# Reading a Helical Binder's Interface on an Archaeal YhbY Protein

The target is a YhbY family RNA-binding protein from Archaea. The binder is a 92-residue minibinder, and its edits were tried in rounds, each on the best design so far, called the template. Every structure and outcome here was computed, from predicted complexes scored at the interface; nothing was measured.

Target sequence: MSSVPDRVLKQAKSREFHPSVRIGKSGLTDTVIEEVVNQLKSRELVKVKMNKGLFEREQRSEVWSYIANETKSTLVLQRGNIGVLWRS

Starting design: MSLEELVEQAMRALEAMKNMNPRVQRRFVQQTIERERRMARRNGENFRELLELLEEFIESFEERGSLSAEELDRFFRRFQRLSRRLRRRRRQ

Modelled complex:
Amino acid sequence: MSSVPDRVLKQAKSREFHPSVRIGKSGLTDTVIEEVVNQLKSRELVKVKMNKGLFEREQRSEVWSYIANETKSTLVLQRGNIGVLWRS
Amino acid sequence: MSLEELVEQAMRALEAMKNMNPRVQRRFVQQTIERERRMARRNGENFRELLELLEEFIESFEERGSLSAEELDRFFRRFQRLSRRLRRRRRQ
């Protein structure tokens, strides 16, 4: 994972790119993981939003890494409670 | 990673597990806590206290399949005490 194309980074940062998966009050579940996997079958990028308060700042990087590993994708943007996963 | 950093990483992992269902907890432990155990084992005697605590955690987790918030808090406090001891040694 040494480089991400500028095209992908630009898309990941776009204000028109809205979350399509949410981690809600039920927490991080296998259903959420499956939803990300399914969306990545037809989309190059998936934006995930975590509900505020589910994970503290110190925890989030490890949680995003876990999600990326489980969905066989690359985390290309992490900002607050938002992460963007890329199917390279 | 330093010993202190691994102890703090374990603490963060246990807190994150409180917001995961049992199936995700199991896979998360495999990707995180198991990796820490392997790292601690490779780093020799200085990491012995951390290794022992990680092994107790993994064994308890394997016996039960998942851990409640209360059980996670009990382990968290044990890691926290280790972290505090390590910080005191560096200051001295």

The starting binder meets the target with helix 1, helix 2 and the loop between them. On helix 1, Gln9 and Arg12 reach the target's Glu62 and Glu58, Ala16 rests against Phe55, and Asn19 sits by Leu54 and Phe55. In the loop, Met20 and Asn21 meet the target's Leu28, Thr29 and Asp30. On helix 2, Val24, Arg27, Phe28 and Gln31 line up along Tyr66, with Arg23 near Asp30. The target surface is thus a mix of greasy side chains and acids.

## Two helices and the loop between them

Round 1 combined A16Y on helix 1 with Q31A on helix 2. The pair was far inferior to the template by the score. Ala16 had packed on the target's Phe55, while Gln31 had packed on Tyr66 and hydrogen-bonded to Asn69 and Glu70. With both changed, the prediction no longer settled on a dependable placement, so no new contacts can be read. Tyr16's bulk may have been hard to fit where Ala had been. The starting design remained the template.

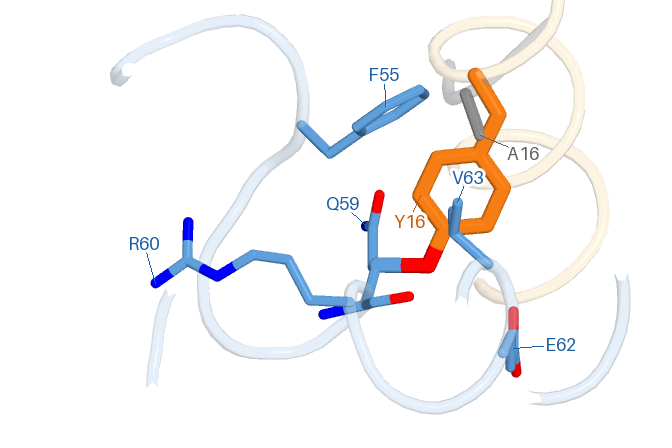
The A16Y edit on binder helix 1, with the old side chain in gray, the new one in orange and target residues including Phe55, Gln59 and Glu62 in blue. Dashes in these pictures mark polar contacts in a single prediction; the text follows the consensus of the predictions, so the two can differ.

Round 2 made four edits: Q9N and R12K on helix 1, N21I in the loop and V24F on helix 2. In silico, the variant underperformed the template by a wide margin. Gln9 and Arg12 had held Glu62 and Glu58; Asn21 had hydrogen-bonded to Leu28 and Asp30; Val24 had packed among Leu28, Thr29, Asp30 and Tyr66. No trustworthy pose emerged. Ile21 cannot make a side-chain hydrogen bond to Asp30, which may have contributed, but four edits cannot be untangled. The template was unchanged.

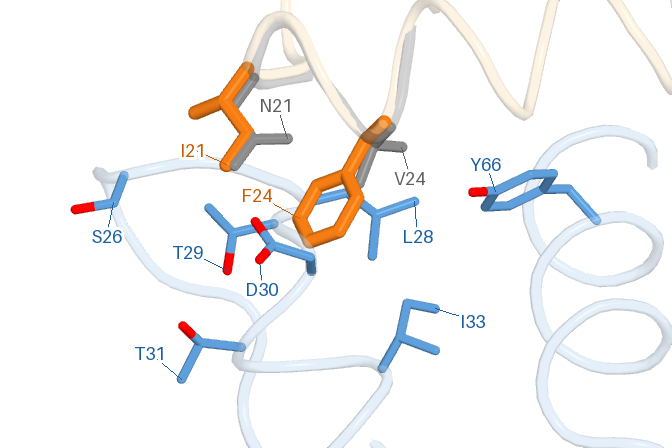
V24F and N21I laid onto the earlier design's pose, near the target's Leu28, Thr29, Asp30 and Tyr66.

## The loop beside Leu28 and Asp30

Round 3 paired N21E in the loop with E71Q on helix 4. By the model, this version was more likely to bind, and it became the template. Residue 21 kept its backbone-to-backbone hydrogen bond with the target's Leu28 and its packing on Thr29. Glu21's side chain now hydrogen-bonded to Asp30's backbone, despite the like charge nearby. Arg27 gained a salt bridge with Asp30, and Gln31 gained packing on Asn69. The new hydrogen bond may offset the repulsion. Residue 71 had no steady target contact before or after.

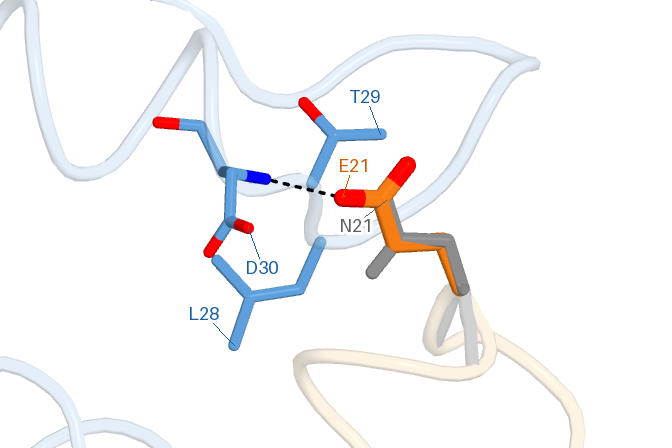
The N21E edit in the binder's loop, beside the target's Leu28, Thr29 and Asp30.

Round 4 tried N19Q at the end of helix 1 and V24T on helix 2. The double edit was far less likely to bind, by the model. Asn19 had hydrogen-bonded to the backbones of Leu28 and Leu54 and packed on Leu54 and Phe55; Val24 had packed on Leu28, Thr29, Asp30 and Tyr66. The binder's placement became uncertain. Thr is more polar than Val, perhaps a poorer match for greasy neighbors, though Gln19 changed too. The round 3 design stayed.

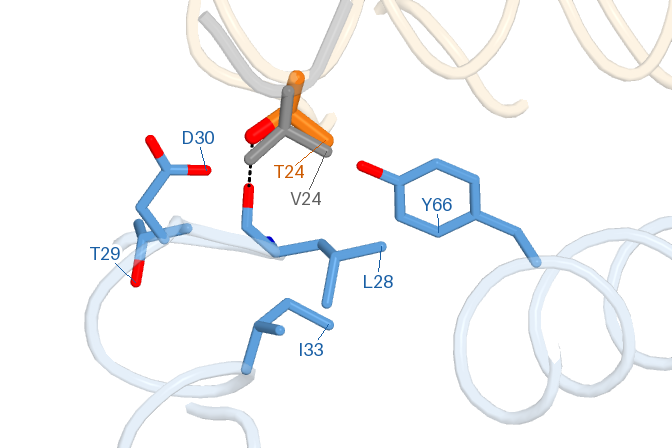
The V24T edit on binder helix 2, facing the target's Leu28, Thr29, Asp30, Ile33 and Tyr66.

Round 5 introduced two arginines, E21R in the loop and Q31R on helix 2. Scored against the template, it was inferior by a large margin. Glu21's contacts with Leu28, Thr29 and Asp30, and Gln31's with Tyr66, Asn69 and Glu70, could no longer be placed with confidence. Charge alone would favor arginine near these acids, so the contacts leave the result unexplained. The template held.

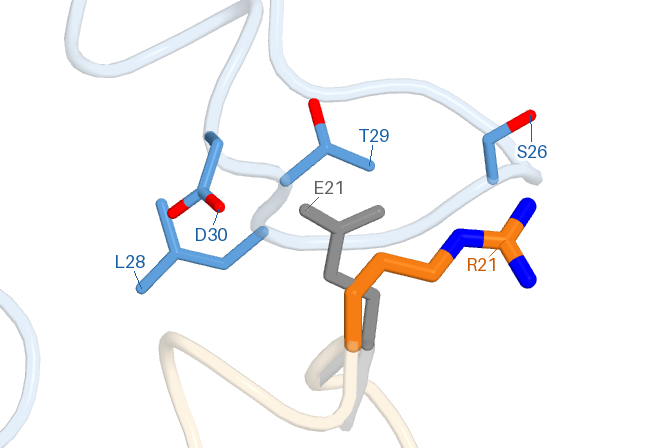
The E21R edit in the binder's loop, near the target's Ser26, Leu28, Thr29 and Asp30.

## Helix 1 along Leu54, Phe55 and Glu58

Round 6 placed two rings on helix 1, A13H and N19Y. It underperformed heavily in silico. Ala13 had only grazed the target's Glu62, whereas His13 packed on it. Tyr19 kept the backbone hydrogen bond with Leu28 and the packing on Leu54 and Phe55, but lost Asn19's side-chain hydrogen bond to Leu54's backbone. Gln31 also lost its packing on Asn69. Tyr19's size may suit this edge poorly, though His13 could share the blame. The template did not change.

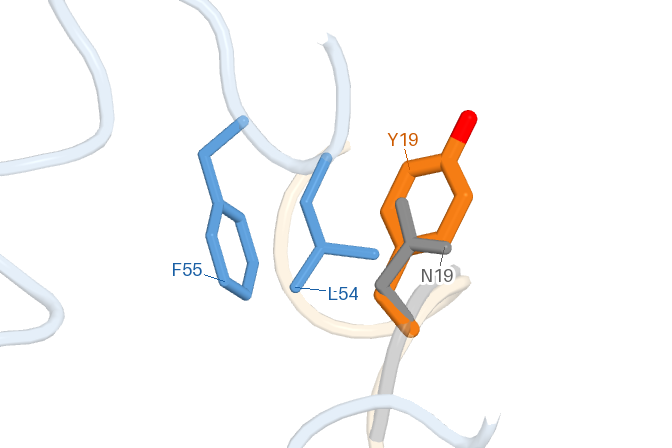
The N19Y edit at the end of binder helix 1, beside the target's Leu54 and Phe55.

Round 7 swapped two charged residues on helix 1, R12A and E15M. This variant was superior by the score and became the template. Arg12 had hydrogen-bonded to Glu58's backbone and packed on Glu58; Ala12 packed on both Glu58 and Gln59. Glu15's packing on Gln59 thinned to a light touch as Met15. Gln9 gained packing on Glu62, while the binder's Glu36 came close to that same acid. Removing Glu15's negative charge from an acidic area may have helped, but the two edits were not separated.

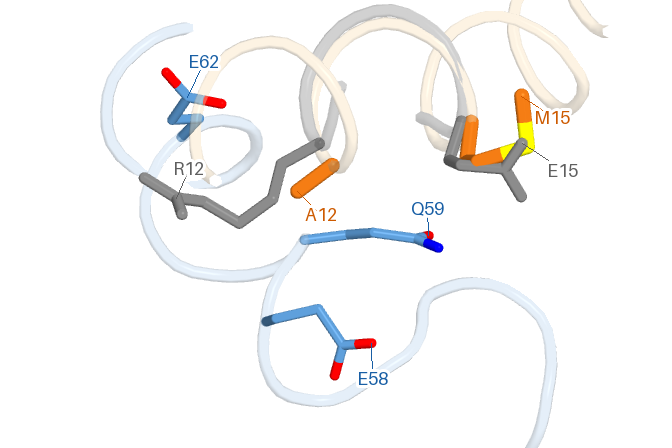
R12A and E15M on binder helix 1, facing the target's Glu58, Gln59 and Glu62.

Round 8 returned to the same helix with A16S and N19L. By the model, the result was much less likely to bind. Ala16 had packed on the target's Phe55 and Gln59, and Asn19 had kept its hydrogen bonds to Leu28 and Leu54. Neither replacement could be placed reliably. Leu19 has no polar group to offer at this edge, one possible reason, but Ser16 arrived with it. The round 7 design carried on.

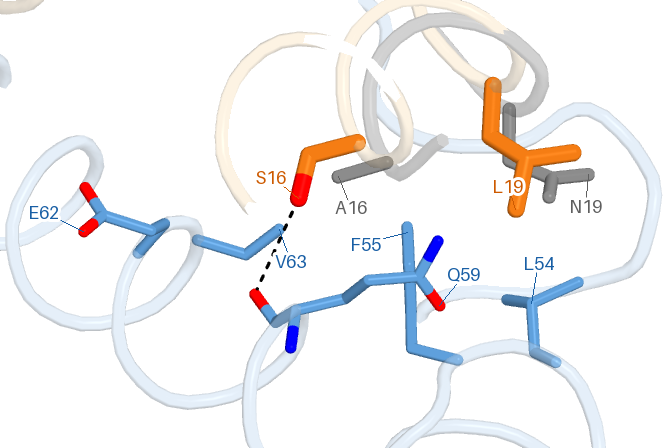
N19L and A16S on binder helix 1, near the target's Leu54, Phe55 and Gln59.

## Around the turn and up to Glu62

Round 9 changed M20E and E21S in the loop, and F28I and R35Y on helix 2. It was far inferior by the score. Met20 had packed on the target's Leu28, Glu21 had bonded to Leu28 and Asp30, Phe28 had packed on Tyr66, and Arg35 had formed a salt bridge with Glu62. The variant had no dependable pose. Tyr35 gives up the positive charge facing Glu62, a plausible cost among four simultaneous changes. The template stood.

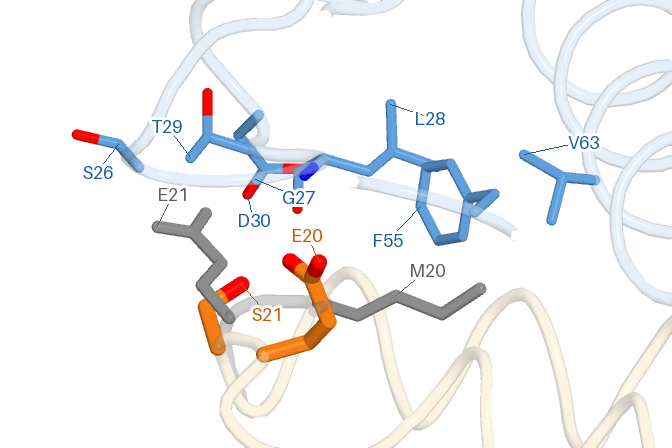
E21S and M20E laid onto the earlier design's pose, near the target's Leu28, Thr29, Asp30 and Phe55.

Round 10 combined N19Q on helix 1, E36H on helix 2, E56A on helix 3 and A69G on helix 4. The set outperformed the template in silico and replaced it. Gln19 kept the backbone bond with Leu28 and the packing on Leu54 and Phe55, but not the side-chain bond to Leu54's backbone. Glu36 had crowded the target's Glu62 with like charge; His36 hydrogen-bonded to it, which may have helped. Gln9 and Thr32 lost their contacts with Glu62. Residues 56 and 69 had no steady target contact before or after.

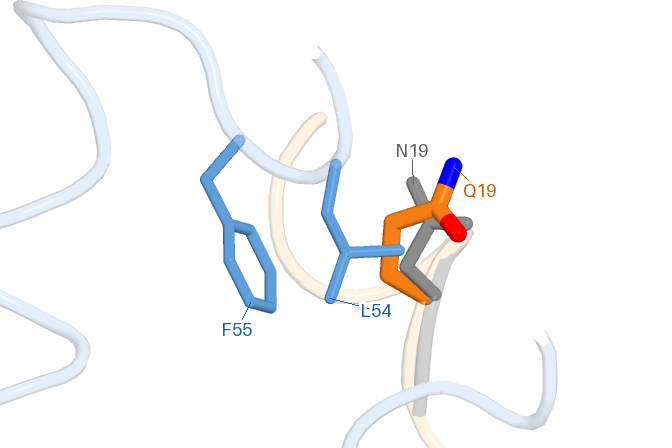
The N19Q edit at the end of binder helix 1, beside the target's Leu54 and Phe55.

Round 11 brought in two charges, A16K on helix 1 and M20E in the loop. It was far less likely to bind, by the model. Ala16's packing on Phe55 and Gln59, and Met20's on the target's Leu28, gave way to an unsettled placement. Both edits set charge against greasy neighbors, a likely mismatch, though their effects cannot be divided. The round 10 design remained the template.

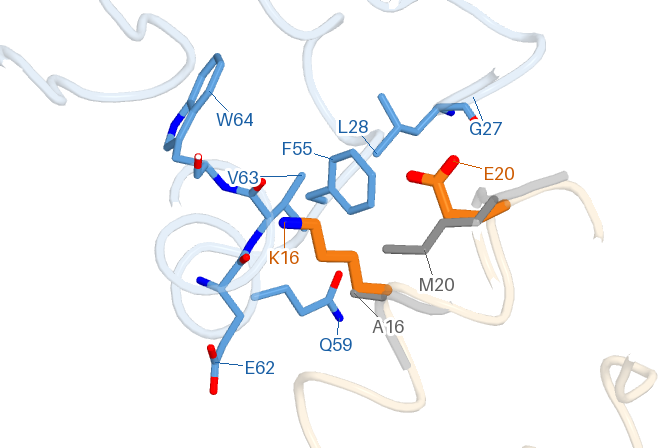
A16K and M20E laid onto the earlier design's pose, near the target's Leu28, Phe55, Gln59 and Glu62.

## Helix 2 along Tyr66

Round 12 made A16V on helix 1, E21I in the loop, and R27F and F28L on helix 2. Its in silico performance fell far below the template's. Arg27 had bridged the target's Asp30 and Glu70 while hydrogen-bonding to and packing on Tyr66; Phe28 had packed on Tyr66 too. Ala16 and Glu21 had held Phe55, Gln59 and the Leu28 to Asp30 stretch. No firm pose survived. Phe27 cannot form salt bridges, which may be part of the cost. The template was kept.

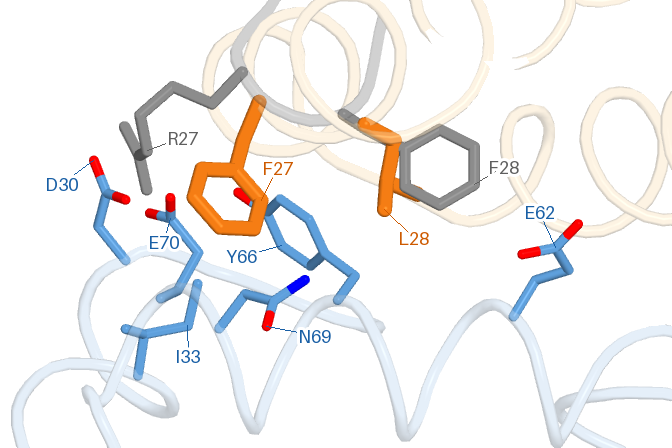
R27F and F28L laid onto the earlier design's pose, near the target's Asp30, Tyr66 and Glu70.

Round 13 joined Q19D on helix 1 and M20D in the loop to R27Q and F28L on helix 2. By the score, it was inferior by a large margin. Gln19 had packed on Leu54 and Phe55, Met20 on the target's Leu28, and Arg27 and Phe28 on Tyr66. Those contacts could not be recovered in a confident pose. Gln27 is polar but uncharged, so losing Arg27's two salt bridges may matter, alongside three other edits. The template persisted.

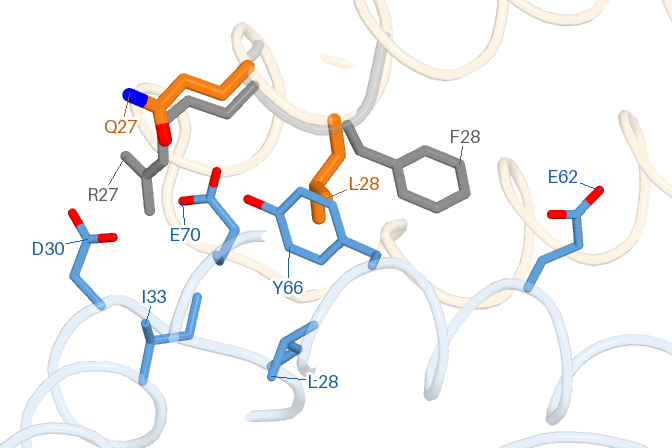
R27Q and F28L laid onto the earlier design's pose, near the target's Asp30, Tyr66 and Glu70.

Round 14 put R23A, V24T and R35S on helix 2, and E63R on helix 3. The model considered this variant far less likely to bind. Residue 23 touched Asp30 only lightly either way. Thr24 gained hydrogen bonds to Leu28's backbone and to Asp30, but kept packing only on Leu28 and Tyr66, losing Thr29, Asp30 and Ile33. Ser35 lost the salt bridge with Glu62, and residue 63 had no steady contact throughout. Glu21's backbone bond with Leu28 and Arg27's hydrogen bond to Tyr66 also vanished. Lost packing at 24 may outweigh its new bonds. The template was retained.

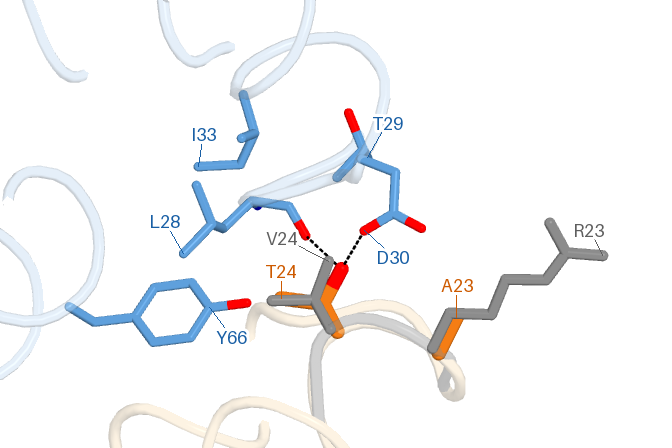
V24T and R23A on binder helix 2, facing the target's Leu28, Asp30, Ile33 and Tyr66.

## Residue 19 and its helix 2 partners

Round 15 tested Q19V on helix 1 with Q31L on helix 2. It was inferior by the score, a plain loss. Val19 kept all of Gln19's listed contacts with Leu28, Leu54 and Phe55. Leu31 still packed on Tyr66 but lost Asn69, including the hydrogen bond. Arg27 gained packing on Glu70 and lost its hydrogen bond to Tyr66, and Met15 packed on Gln59. Leu31's lack of a polar group is a reasonable suspect. The round 10 design stayed in place.

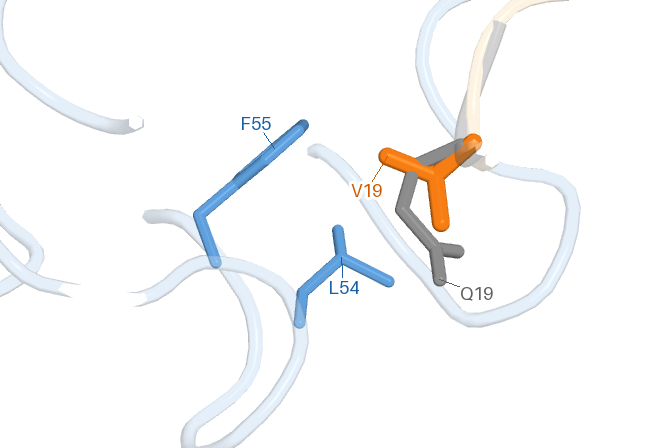
The Q19V edit at the end of binder helix 1, beside the target's Leu54 and Phe55.

Round 16 paired M15G on helix 1 with F28L on helix 2. In silico, it underperformed by a wide margin. Gly15 still brushed Gln59 and the binder's Leu28 still packed on Tyr66, yet Ala12 lost Glu58 and Gln59, and His36 lost its hydrogen bond to Glu62. Gln9 regained packing on Glu62. Leu28 lacks Phe's aromatic ring, a possible weakness against Tyr66, but Gly15 changed as well. The template was not replaced.

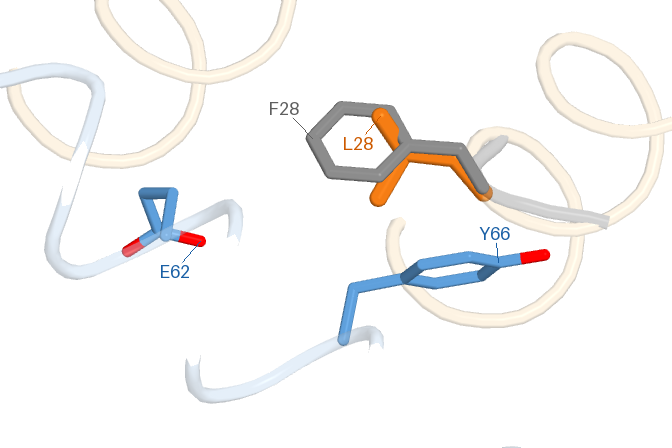
The F28L edit on binder helix 2, facing the target's Glu62 and Tyr66.

Round 17 combined Q19M on helix 1 with T32Y on helix 2. By the model, it was far less likely to bind. Met19 preserved every listed contact of Gln19. Thr32 had skimmed Glu62 and Tyr66; Tyr32 touched only Glu62, and lightly. Met15 gained packing on Gln59, while His36 lost its hydrogen bond to Glu62. These modest shifts do not explain so large a drop. The template remained.

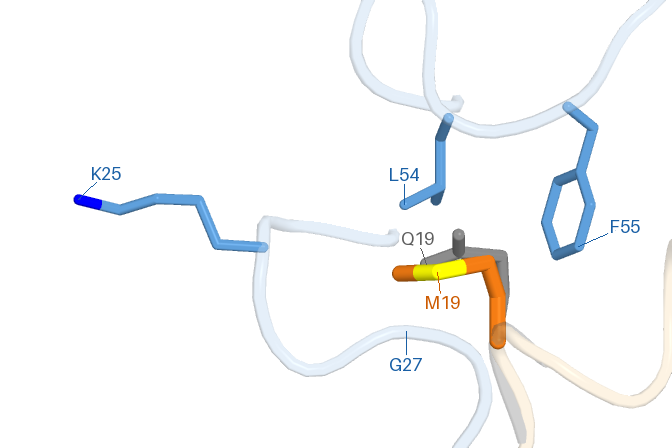
The Q19M edit at the end of binder helix 1, near the target's Lys25, Gly27, Leu54 and Phe55.

Round 18 made A12G and M15Q on helix 1, V24T on helix 2 and L67M in a loop. The variant was far inferior by the score. Gly12 lost Glu58 and barely met Gln59, while Gln15 packed on Gln59. Thr24 again gained hydrogen bonds to Leu28's backbone and Asp30 but lost packing on Thr29, Asp30 and Ile33; Arg27 lost its bond to Tyr66. Residue 67 made no steady contact either way. Weaker packing at 12 and 24 may be responsible. The round 10 design therefore finished as the overall best, predicted to be far better than the start.

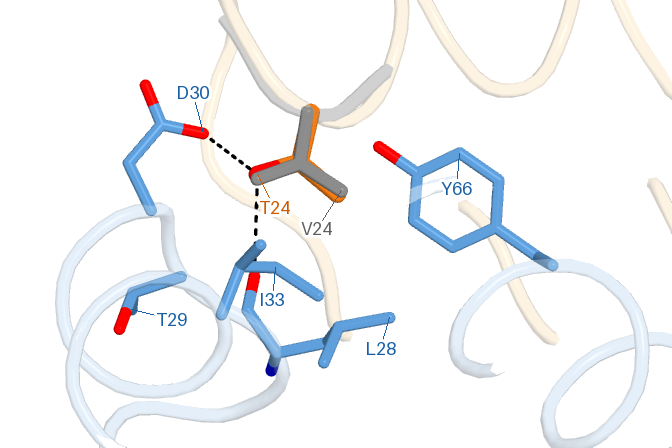
The V24T edit on binder helix 2, facing the target's Leu28, Thr29, Asp30, Ile33 and Tyr66.

Final design: MSLEELVEQAMAALMAMKQMEPRVQRRFVQQTIERHRRMARRNGENFRELLELLEAFIESFEERGSLSGEQLDRFFRRFQRLSRRLRRRRRQ

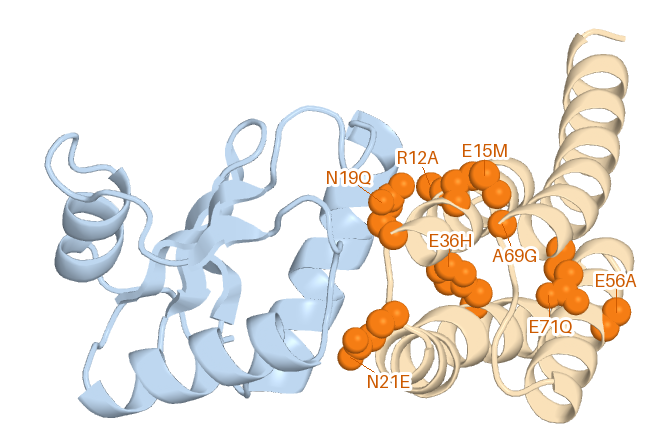
The whole final complex, with the target in pale blue, the binder in pale orange and the side chains that differ from the start as orange spheres.

## What this target wants from a binder

The predictions favor a greasy center with charges matched around it. Val24 is the best-supported choice beside the target's Leu28, Ile33 and Tyr66: Thr failed there in three different combinations, and Phe in one. Phe28 suits Tyr66; Leu and Ile there always accompanied losses, though never alone. Met20 fits against the target's Leu28, and acidic replacements went badly in company.

Ala16 faces Phe55 and Gln59, where Tyr, Ser, Lys and Val all appeared in failed sets. At 19, Gln sits in the best design, while Asp, Val, Leu, Met and Tyr came with losses; Gln itself also failed once, beside V24T.

Around this core, the target's acids favor Arg27 near Asp30 and Glu70, Arg35 near Glu62, and His36 rather than Glu at that same acid. Gln31 suits Tyr66 and Asn69 better than the Ala, Arg or Leu tried in combinations. Glu21 is the exception to simple charge matching, with a hydrogen bond to Asp30's backbone. Ala12 and Met15 were favored together, so their separate worth is open.

The predictions advise against polar swaps in the greasy center, against giving up the arginines that face acids, and against judging an edit by its contact list alone: several variants kept most of their contacts and still fell well behind.